# Substitutions in a nanobody designed against a *Shimia* isomerase

The target was 5-carboxymethyl-2-hydroxymuconate Delta-isomerase from *Shimia*.

Target sequence: MPHLILEHSSELSESHDITALMDAVFDLASAHPVFAAAPAAVKVRSIACTNVRSGLTPETFAHLTVKMLSGRSTEAKAGLAEDLLRLLHTHLTGVGSLSVEPVDMEREVYRKRAL

Starting nanobody, numbered sequentially along the chain: QVQLVESGGGLVQAGGSLRLSCAASGNIFRNNDVGWYRQTPGSQRELVATIDGEDLDYAGNTNYVDSVKGRFTISGDNAKNTVYLQMSSLKPEDTAVYYCNLRLKLRYLPKKIQYWGQGTQVTVSS

Predicted complex (target, then binder):
């Protein structure tokens, strides 16, 4: 049940094609071996952040949080993050900071309904 | 948006030379696989040449289809975000649309994620 959430400095909405990036993130994640058991469960979204400060130059950033149910190995999560970072790098040229953070969700408390 | 824009095609006599260029929208060739493909009407797209984007500035780790070996050279300039195909001793059978290709080096995903330019026509007259 993965949620992929891109937080980014708001100027990226004008300087880059965030819609195309979200489509590419969806396609990569949906095809990735880490989510092979339920590729239809992948959800992606973006959040443009207007109040940003960073010690980097340029101050622009994009951070992709990948929330997934617990139980995958550190190696599997790291490999997914490496593949996603390469995708971000290719789409988000000139952005000061790019990062991908896999995060485990607690299985016993997660609830979902889909039509 | 990932954009690859080819240029440098045109009409040339057999035995002539052309240099194709592929300009990228940013510094995206490094750490990826880069190549040139060609296609004639009614045929599948054929690999022509590939280069590891890490070696773009000095043309290392290249691969060529046999029909172009010794005649074509793939190279580039990472500072200009540009890949080249130097074509020499051109033959009528080299007539095709030439496409620039970027393939992501993914570690765990077996499926290819790749991007194509719109192509540039090369026509070699006899």
């Amino acid at each position: 049940m993965p949620h992929l959430i891109l937080e980014h400095s708001s100027e990226l909405s004008e300087s880059h094609d965030i819609t195309a990036l979200m489509d590419a993130v969806f396609d990569l994640a949906s095809a990735h071996p880490v989510f092979a058991a339920a590729p239809a469960a992948v959800k992606v979204r973006s959040i443009a952040c207007t109040n940003v400060r960073s010690g980097l130059t340029p101050e622009t950033f994009a951070h992709l949080t990948v929330k997934m149910l617990s139980g995958r190995s550190t190696e599997a999560k790291a490999g997914l993050a490496e593949d996603l970072l390469r995708l971000l790098h290719t789409h988000l040229t000139g952005v000061g900071s790019l990062s991908v953070e896999p995060v485990d969700m607690e299985r016993e408390v997660y609830r979902k309904r889909a039509l | 948006q990932v954009q690859l824009v080819e240029s440098g095609g045109g009409l040339v006599q057999a035995g002539g030379s052309l240099r194709l260029s592929c300009a990228a929208s940013g510094n995206i060739f490094r750490n990826n696989d880069v190549g040139w493909y060609r296609q004639t009407p009614g045929s599948q797209r054929e690999l022509v040449a590939t280069i590891d984007g890490e070696d773009l500035d000095y043309a290392g780790n290249t691969n060529y289809v046999d029909s172009v070996k010794g005649r074509f050279t793939i190279s580039g300039d990472n500072a200009k975000n540009t890949v080249y195909l130097q074509m020499s001793s051109l033959k009528p059978e080299d007539t095709a649309v030439y496409y620039c290709n970027l393939r992501l080096k993914l570690r765990y995903l077996p499926k290819k994620i790749q991007y194509w330019g719109q192509g540039t026509q090369v026509t070699v007259s006899s």

Every structure and binding effect described here was predicted by computation, and none was measured.

## Round 1: P110→K

Binder P110, in CDR3, rested against target P33. In silico, P110→K left affinity about the same, and the starting design remained the current lead. The lysine found no stable partner, while binder Y108 gained contact with target V34 and A76, which may have offset the loss.

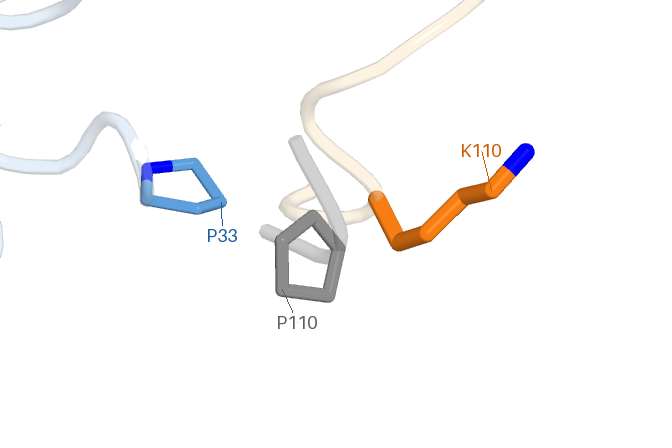
P110→K beside target P33, with the old side chain gray, the new one orange and target residues blue. In every panel, a dashed line is a polar contact in that particular model; only those that persist from model to model count as bonds in the text.

## Round 2: R107→Q

Binder R107, in CDR3, formed a salt bridge with target E82 and a backbone hydrogen bond to target D83. Introducing R107→Q made little difference to predicted binding, and it was not adopted. Glutamine kept only the backbone bond, suggesting that the salt bridge contributed little.

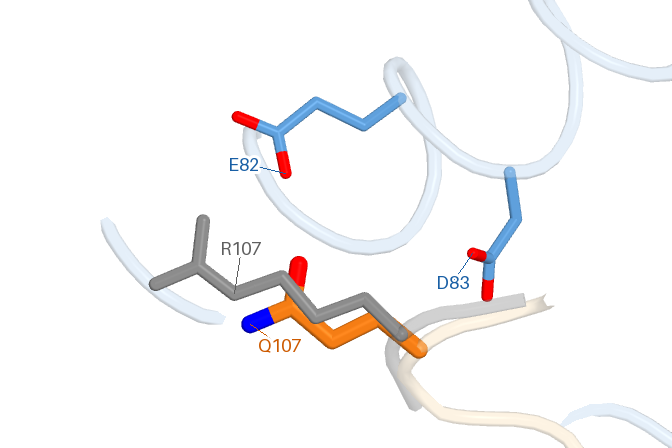
R107→Q with target E82 and D83.

## Round 3: N32→Q + L106→H

Binder N32, in CDR1, grazed target R86 and T90, while binder L106, in CDR3, lay against target L28 and D83. The pair impaired predicted binding and was dropped. No reliable bound structure emerged. Polar histidine may have suited target L28 poorly, but the effects of the two substitutions could not be separated.

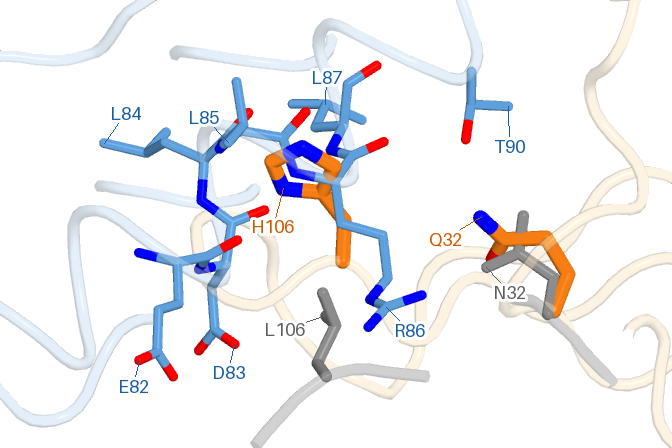
N32→Q + L106→H, overlaid on the earlier design's pose, near target D83, R86, L87 and T90.

## Round 4: I28→H

Binder I28, in CDR1, sat against target T90. In silico, I28→H lowered affinity, so isoleucine stayed. The variant could not be placed with confidence. A flat, polar ring was perhaps a poor replacement for a branched hydrocarbon beside the threonine's methyl group.

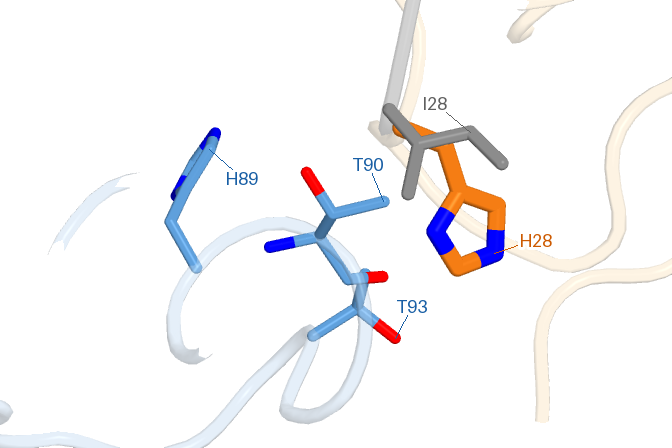
I28→H with target H89, T90 and T93.

## Round 5: Y115→F

Binder Y115, in CDR3, hydrogen-bonded to target H91. With Y115→F, binding was expected to be weaker, and the current lead stood. The bound arrangement became uncertain. Because phenylalanine lacks only the hydroxyl, the bond to target H91 probably mattered.

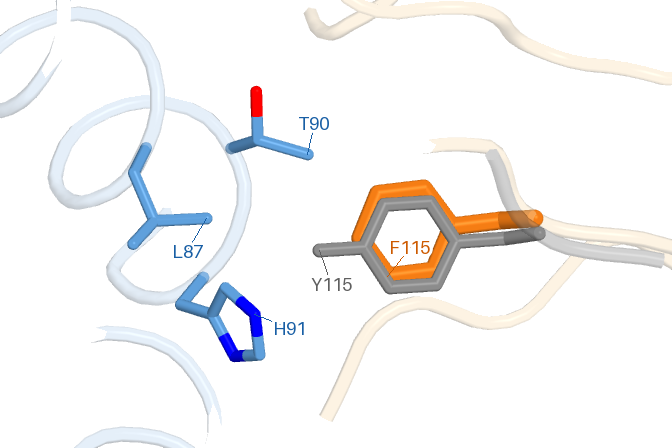
Y115→F with target L87, T90 and H91.

## Round 6: L106→F

This round changed binder L106, the neighbour of target L28 and D83, on its own. L106→F merited attention because it improved predicted binding, and the variant became the current lead. Phenylalanine kept both contacts and also reached target R86. The larger nonpolar ring plausibly covered more of the helical surface, without the polarity of the histidine tried earlier.

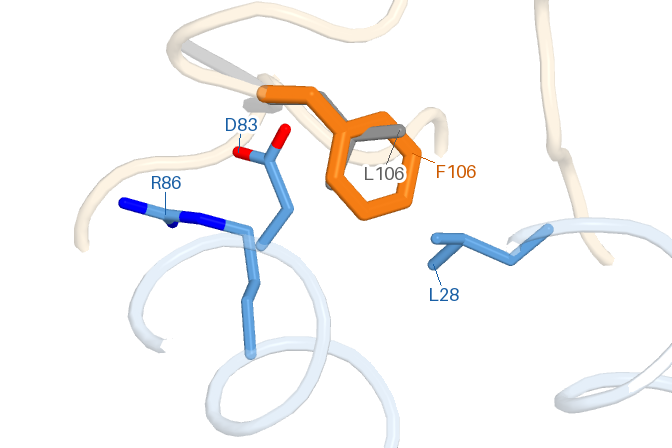
L106→F with target L28, D83 and R86.

## Round 7: L109→Y

Binder L109, in CDR3, touched target L28, A31 and H32, and its backbone hydrogen-bonded to target D83. In silico, L109→Y raised affinity, and it joined F106 in the current lead. Tyrosine had the same partners, so the contacts alone did not explain the gain. Its broad ring may have fitted this largely nonpolar patch more closely.

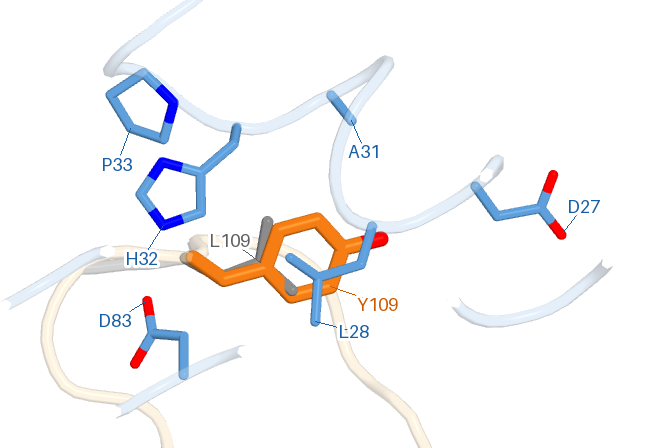
L109→Y with target L28, A31, H32 and D83.

## Round 8: N31→A + L104→Y

Binder N31, in CDR1, made a backbone hydrogen bond to target R86, and binder L104, in CDR3, nestled against target L87 and T90. Adding both substitutions made predicted binding far weaker, and neither was kept. There was no dependable model of the complex. Since alanine can still form backbone bonds, crowding by the tyrosine was a plausible cause, although neither change was tested alone.

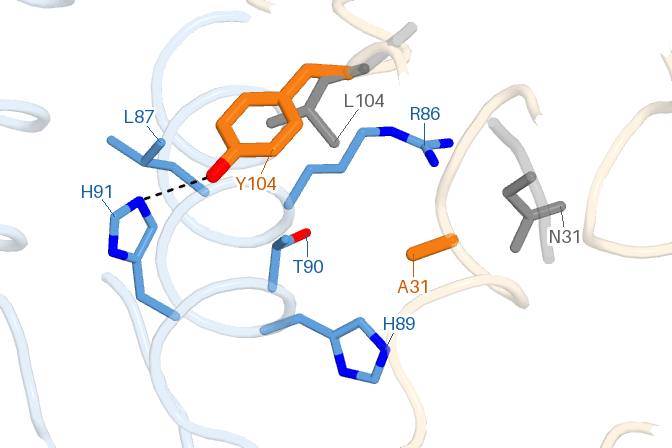
N31→A + L104→Y with target R86, L87 and T90.

## Round 9: K105→D

Binder K105, in CDR3, hydrogen-bonded to target R86 through its backbone. K105→D severely impaired predicted binding and was discarded. Its placement on the target was unresolved, and a backbone contact did not account for such sensitivity. Aspartate may have disturbed the loop's shape or brought negative charge too near target E82 and D83.

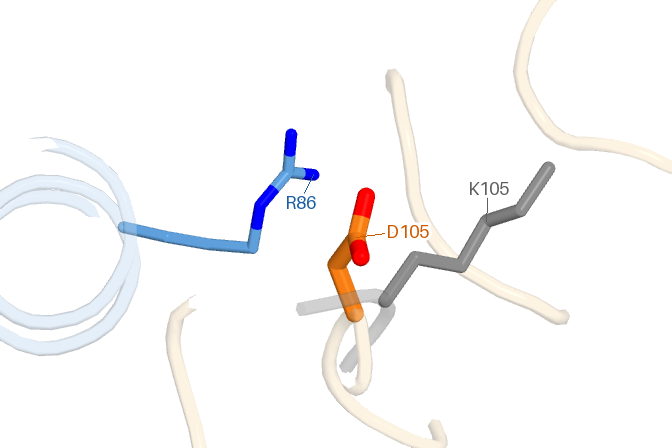
K105→D, overlaid on the earlier design's pose, beside target R86.

## Round 10: E54→K + Y108→M

Binder E54, in CDR2, had no lasting contact with the target. Binder Y108, in CDR3, touched target H32 and G79 and made a backbone hydrogen bond to target D83. In silico, the pair raised affinity, and both entered the current lead. K54 likewise had no steady partner, whereas M108 kept the tyrosine's contacts and added target V34 and A76. Flexible methionine may have settled better among these nonpolar residues, but a longer-range effect of the charge reversal could not be excluded.

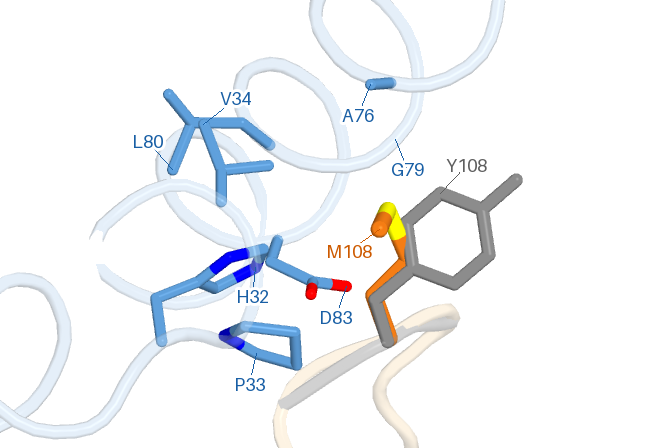
Y108→M with target H32, V34, A76, G79 and D83.

## Round 11: Y115→L

In the current lead, binder Y115 leaned on target T90 as well as bonding to target H91. Introducing Y115→L was predicted to weaken binding, so tyrosine was retained. Leucine only brushed target T90. In the framework, binder V2 shifted from target H91 to T93, and binder S25 lost its hydrogen bond to target T93. As with phenylalanine, the missing hydroxyl probably loosened this edge of the interface.

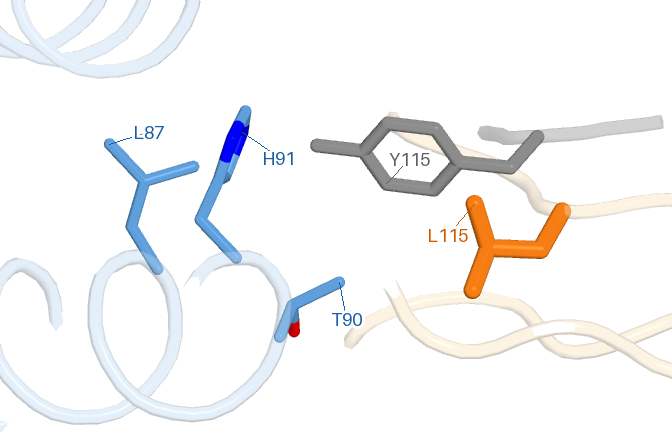
Y115→L with target L87, T90 and H91.

## Round 12: N31→D + L56→I

Binder N31 bonded to target R86 through its backbone, while binder L56, in CDR2, had no persistent target contact. The pair scarcely moved predicted binding and was not carried forward. D31 preserved the bond and I56 remained unengaged, consistent with neither side chain contributing much.

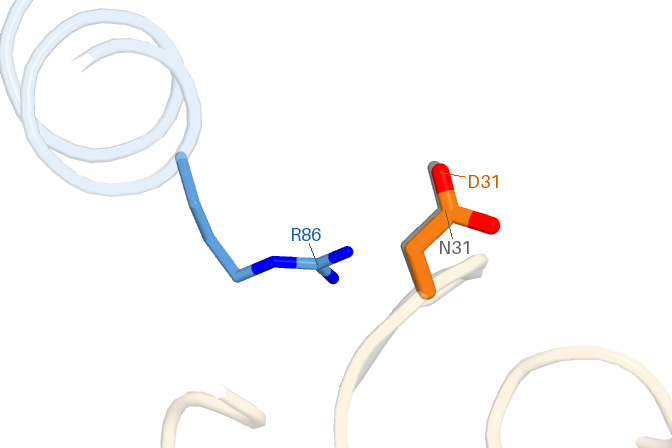
N31→D beside target R86.

## Round 13: L104→E

Binder L104, which contacted target L87 and T90, was next replaced alone. In silico, L104→E lowered affinity sharply, and the current lead was unchanged. No trustworthy binding geometry was obtained. A carboxylate against target L87 would probably have shed water without gaining a compensating partner.

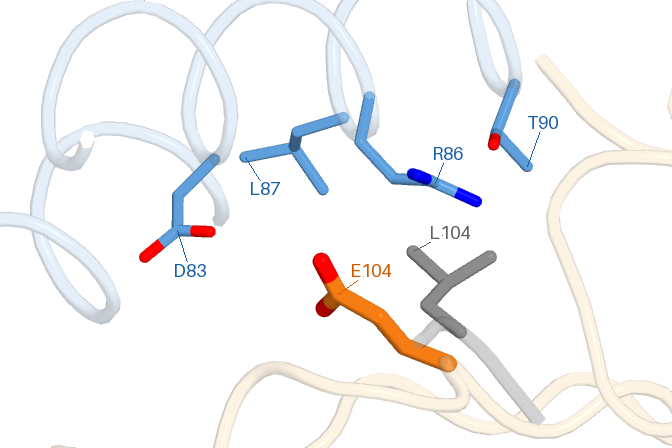
L104→E, overlaid on the earlier design's pose, with target D83, R86, L87 and T90.

## Round 14: N31→D + P110→K

This combination altered binder N31, with its backbone bond to target R86, and binder P110, which adjoined target P33. Adding it left expected binding essentially no different, and it was set aside. D31 again kept the bond, and K110 again lost target P33. Both positions appeared tolerant of these changes, and the aspartate formed no salt bridge with the nearby arginine.

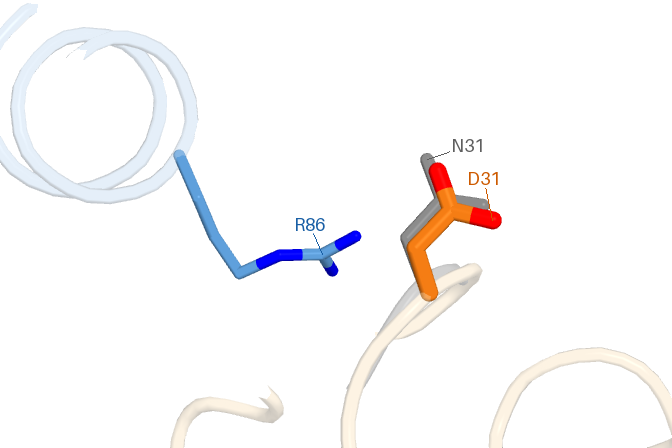
N31→D next to target R86.

## Round 15: I28→L

Binder I28, still against target T90, was exchanged for its isomer. I28→L impaired predicted binding and was rejected. Leucine only skimmed target H89, T90 and T93. Binder V2 lost contact with target H91, and binder S25 its bond to target T93. Taken with the histidine result, this suggested that isoleucine's shape mattered and that hydrophobicity alone was insufficient.

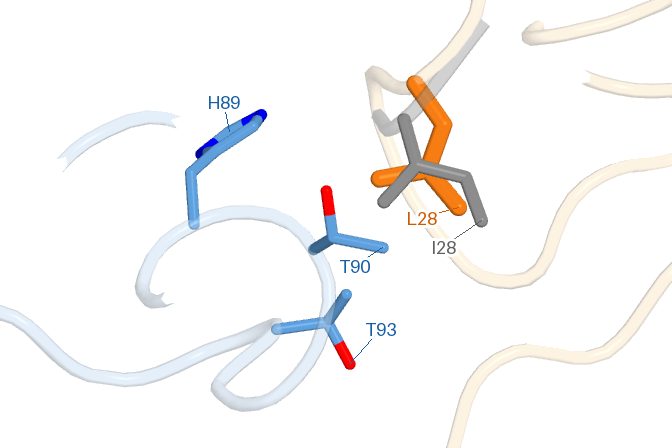
I28→L with target H89, T90 and T93.

## Round 16: L104→I + Y109→E

Binder L104 met target L87 and T90, while binder Y109 covered target L28, A31 and H32 and bonded through its backbone to target D83. In silico, the pair greatly lowered affinity and was not adopted. I104 kept the leucine's contacts, but E109 lost the tyrosine's and merely grazed target P33. Binder I113 moved against target L28, while binder S25 and N32 lost hydrogen bonds to target T93 and R86, respectively, and binder M108 left target A76. Placing a charge on the nonpolar patch was the likelier cause, though the isoleucine could have contributed.

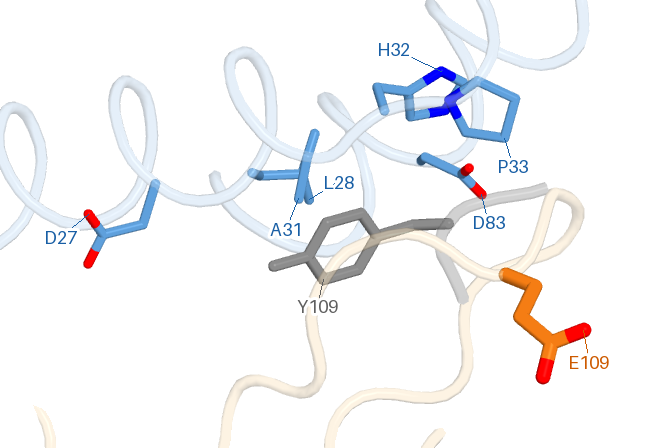
Y109→E with target L28, A31, H32, P33 and D83.

## Round 17: R107→W

Binder R107 lay along target G79 and E82, retaining its salt bridge to the latter and its backbone bond to target D83. With R107→W, binding was expected to be much weaker, so arginine stayed. The model gave no convincing bound position. Since glutamine had been tolerated, the rigid bulk of tryptophan was a likelier explanation than the loss of charge.

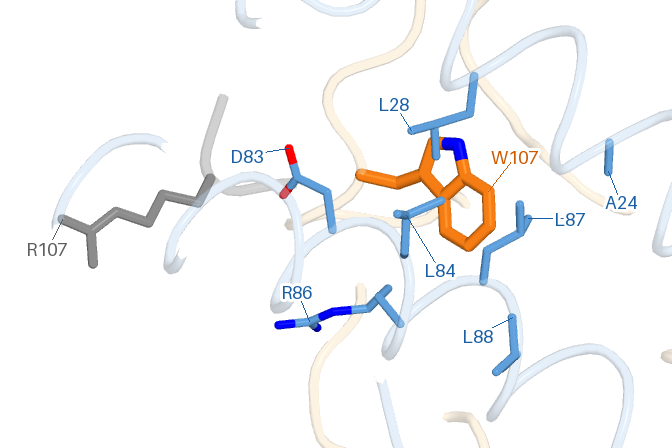
R107→W, overlaid on the earlier design's pose, near target L28, D83, R86 and L87.

## What the predictions favored

The best design, reached in round 10, carried E54→K + L106→F + Y108→M + L109→Y. It was predicted to bind far better than the starting nanobody, and its interface was modelled with confidence.

Final sequence: QVQLVESGGGLVQAGGSLRLSCAASGNIFRNNDVGWYRQTPGSQRELVATIDGKDLDYAGNTNYVDSVKGRFTISGDNAKNTVYLQMSSLKPEDTAVYYCNLRLKFRMYPKKIQYWGQGTQVTVSS

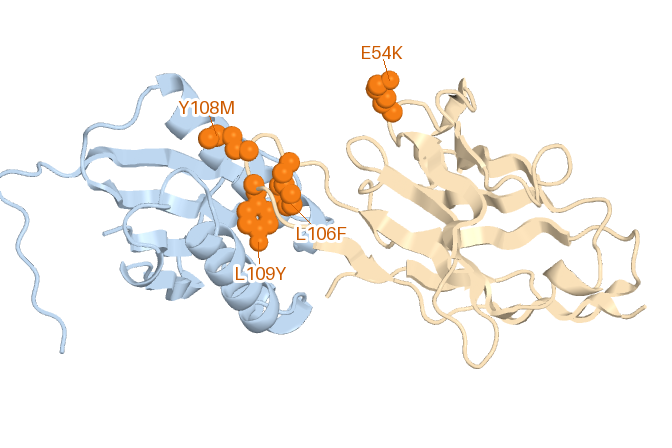
The final complex, with the target pale blue, the binder pale orange and side chains that differ from the start as orange spheres.

CDR3 carried most of the modelled interface, with backbone hydrogen bonds from binder K105 to target R86 and from binder positions 107–109 to target D83. Around these bonds, the predictions favored aromatic residues at binder positions 106 and 109, both against target L28. Methionine at binder position 108 reached target V34 and A76, although its benefit was seen only alongside K54. Near target L87, T90 and H91, the preferred binder residues were leucine at 104, isoleucine at 28 and tyrosine, with its hydroxyl, at 115.

Binder positions 31, 56 and 110 tolerated some change, and 107 accepted a flexible polar residue in place of arginine. The predictions argued against acidic residues at binder positions 104 and 105, tryptophan at 107, and even conservative replacements at 28 and 115. On evidence from paired substitutions only, they also disfavored glutamate at binder position 109, tyrosine at 104 and histidine at 106.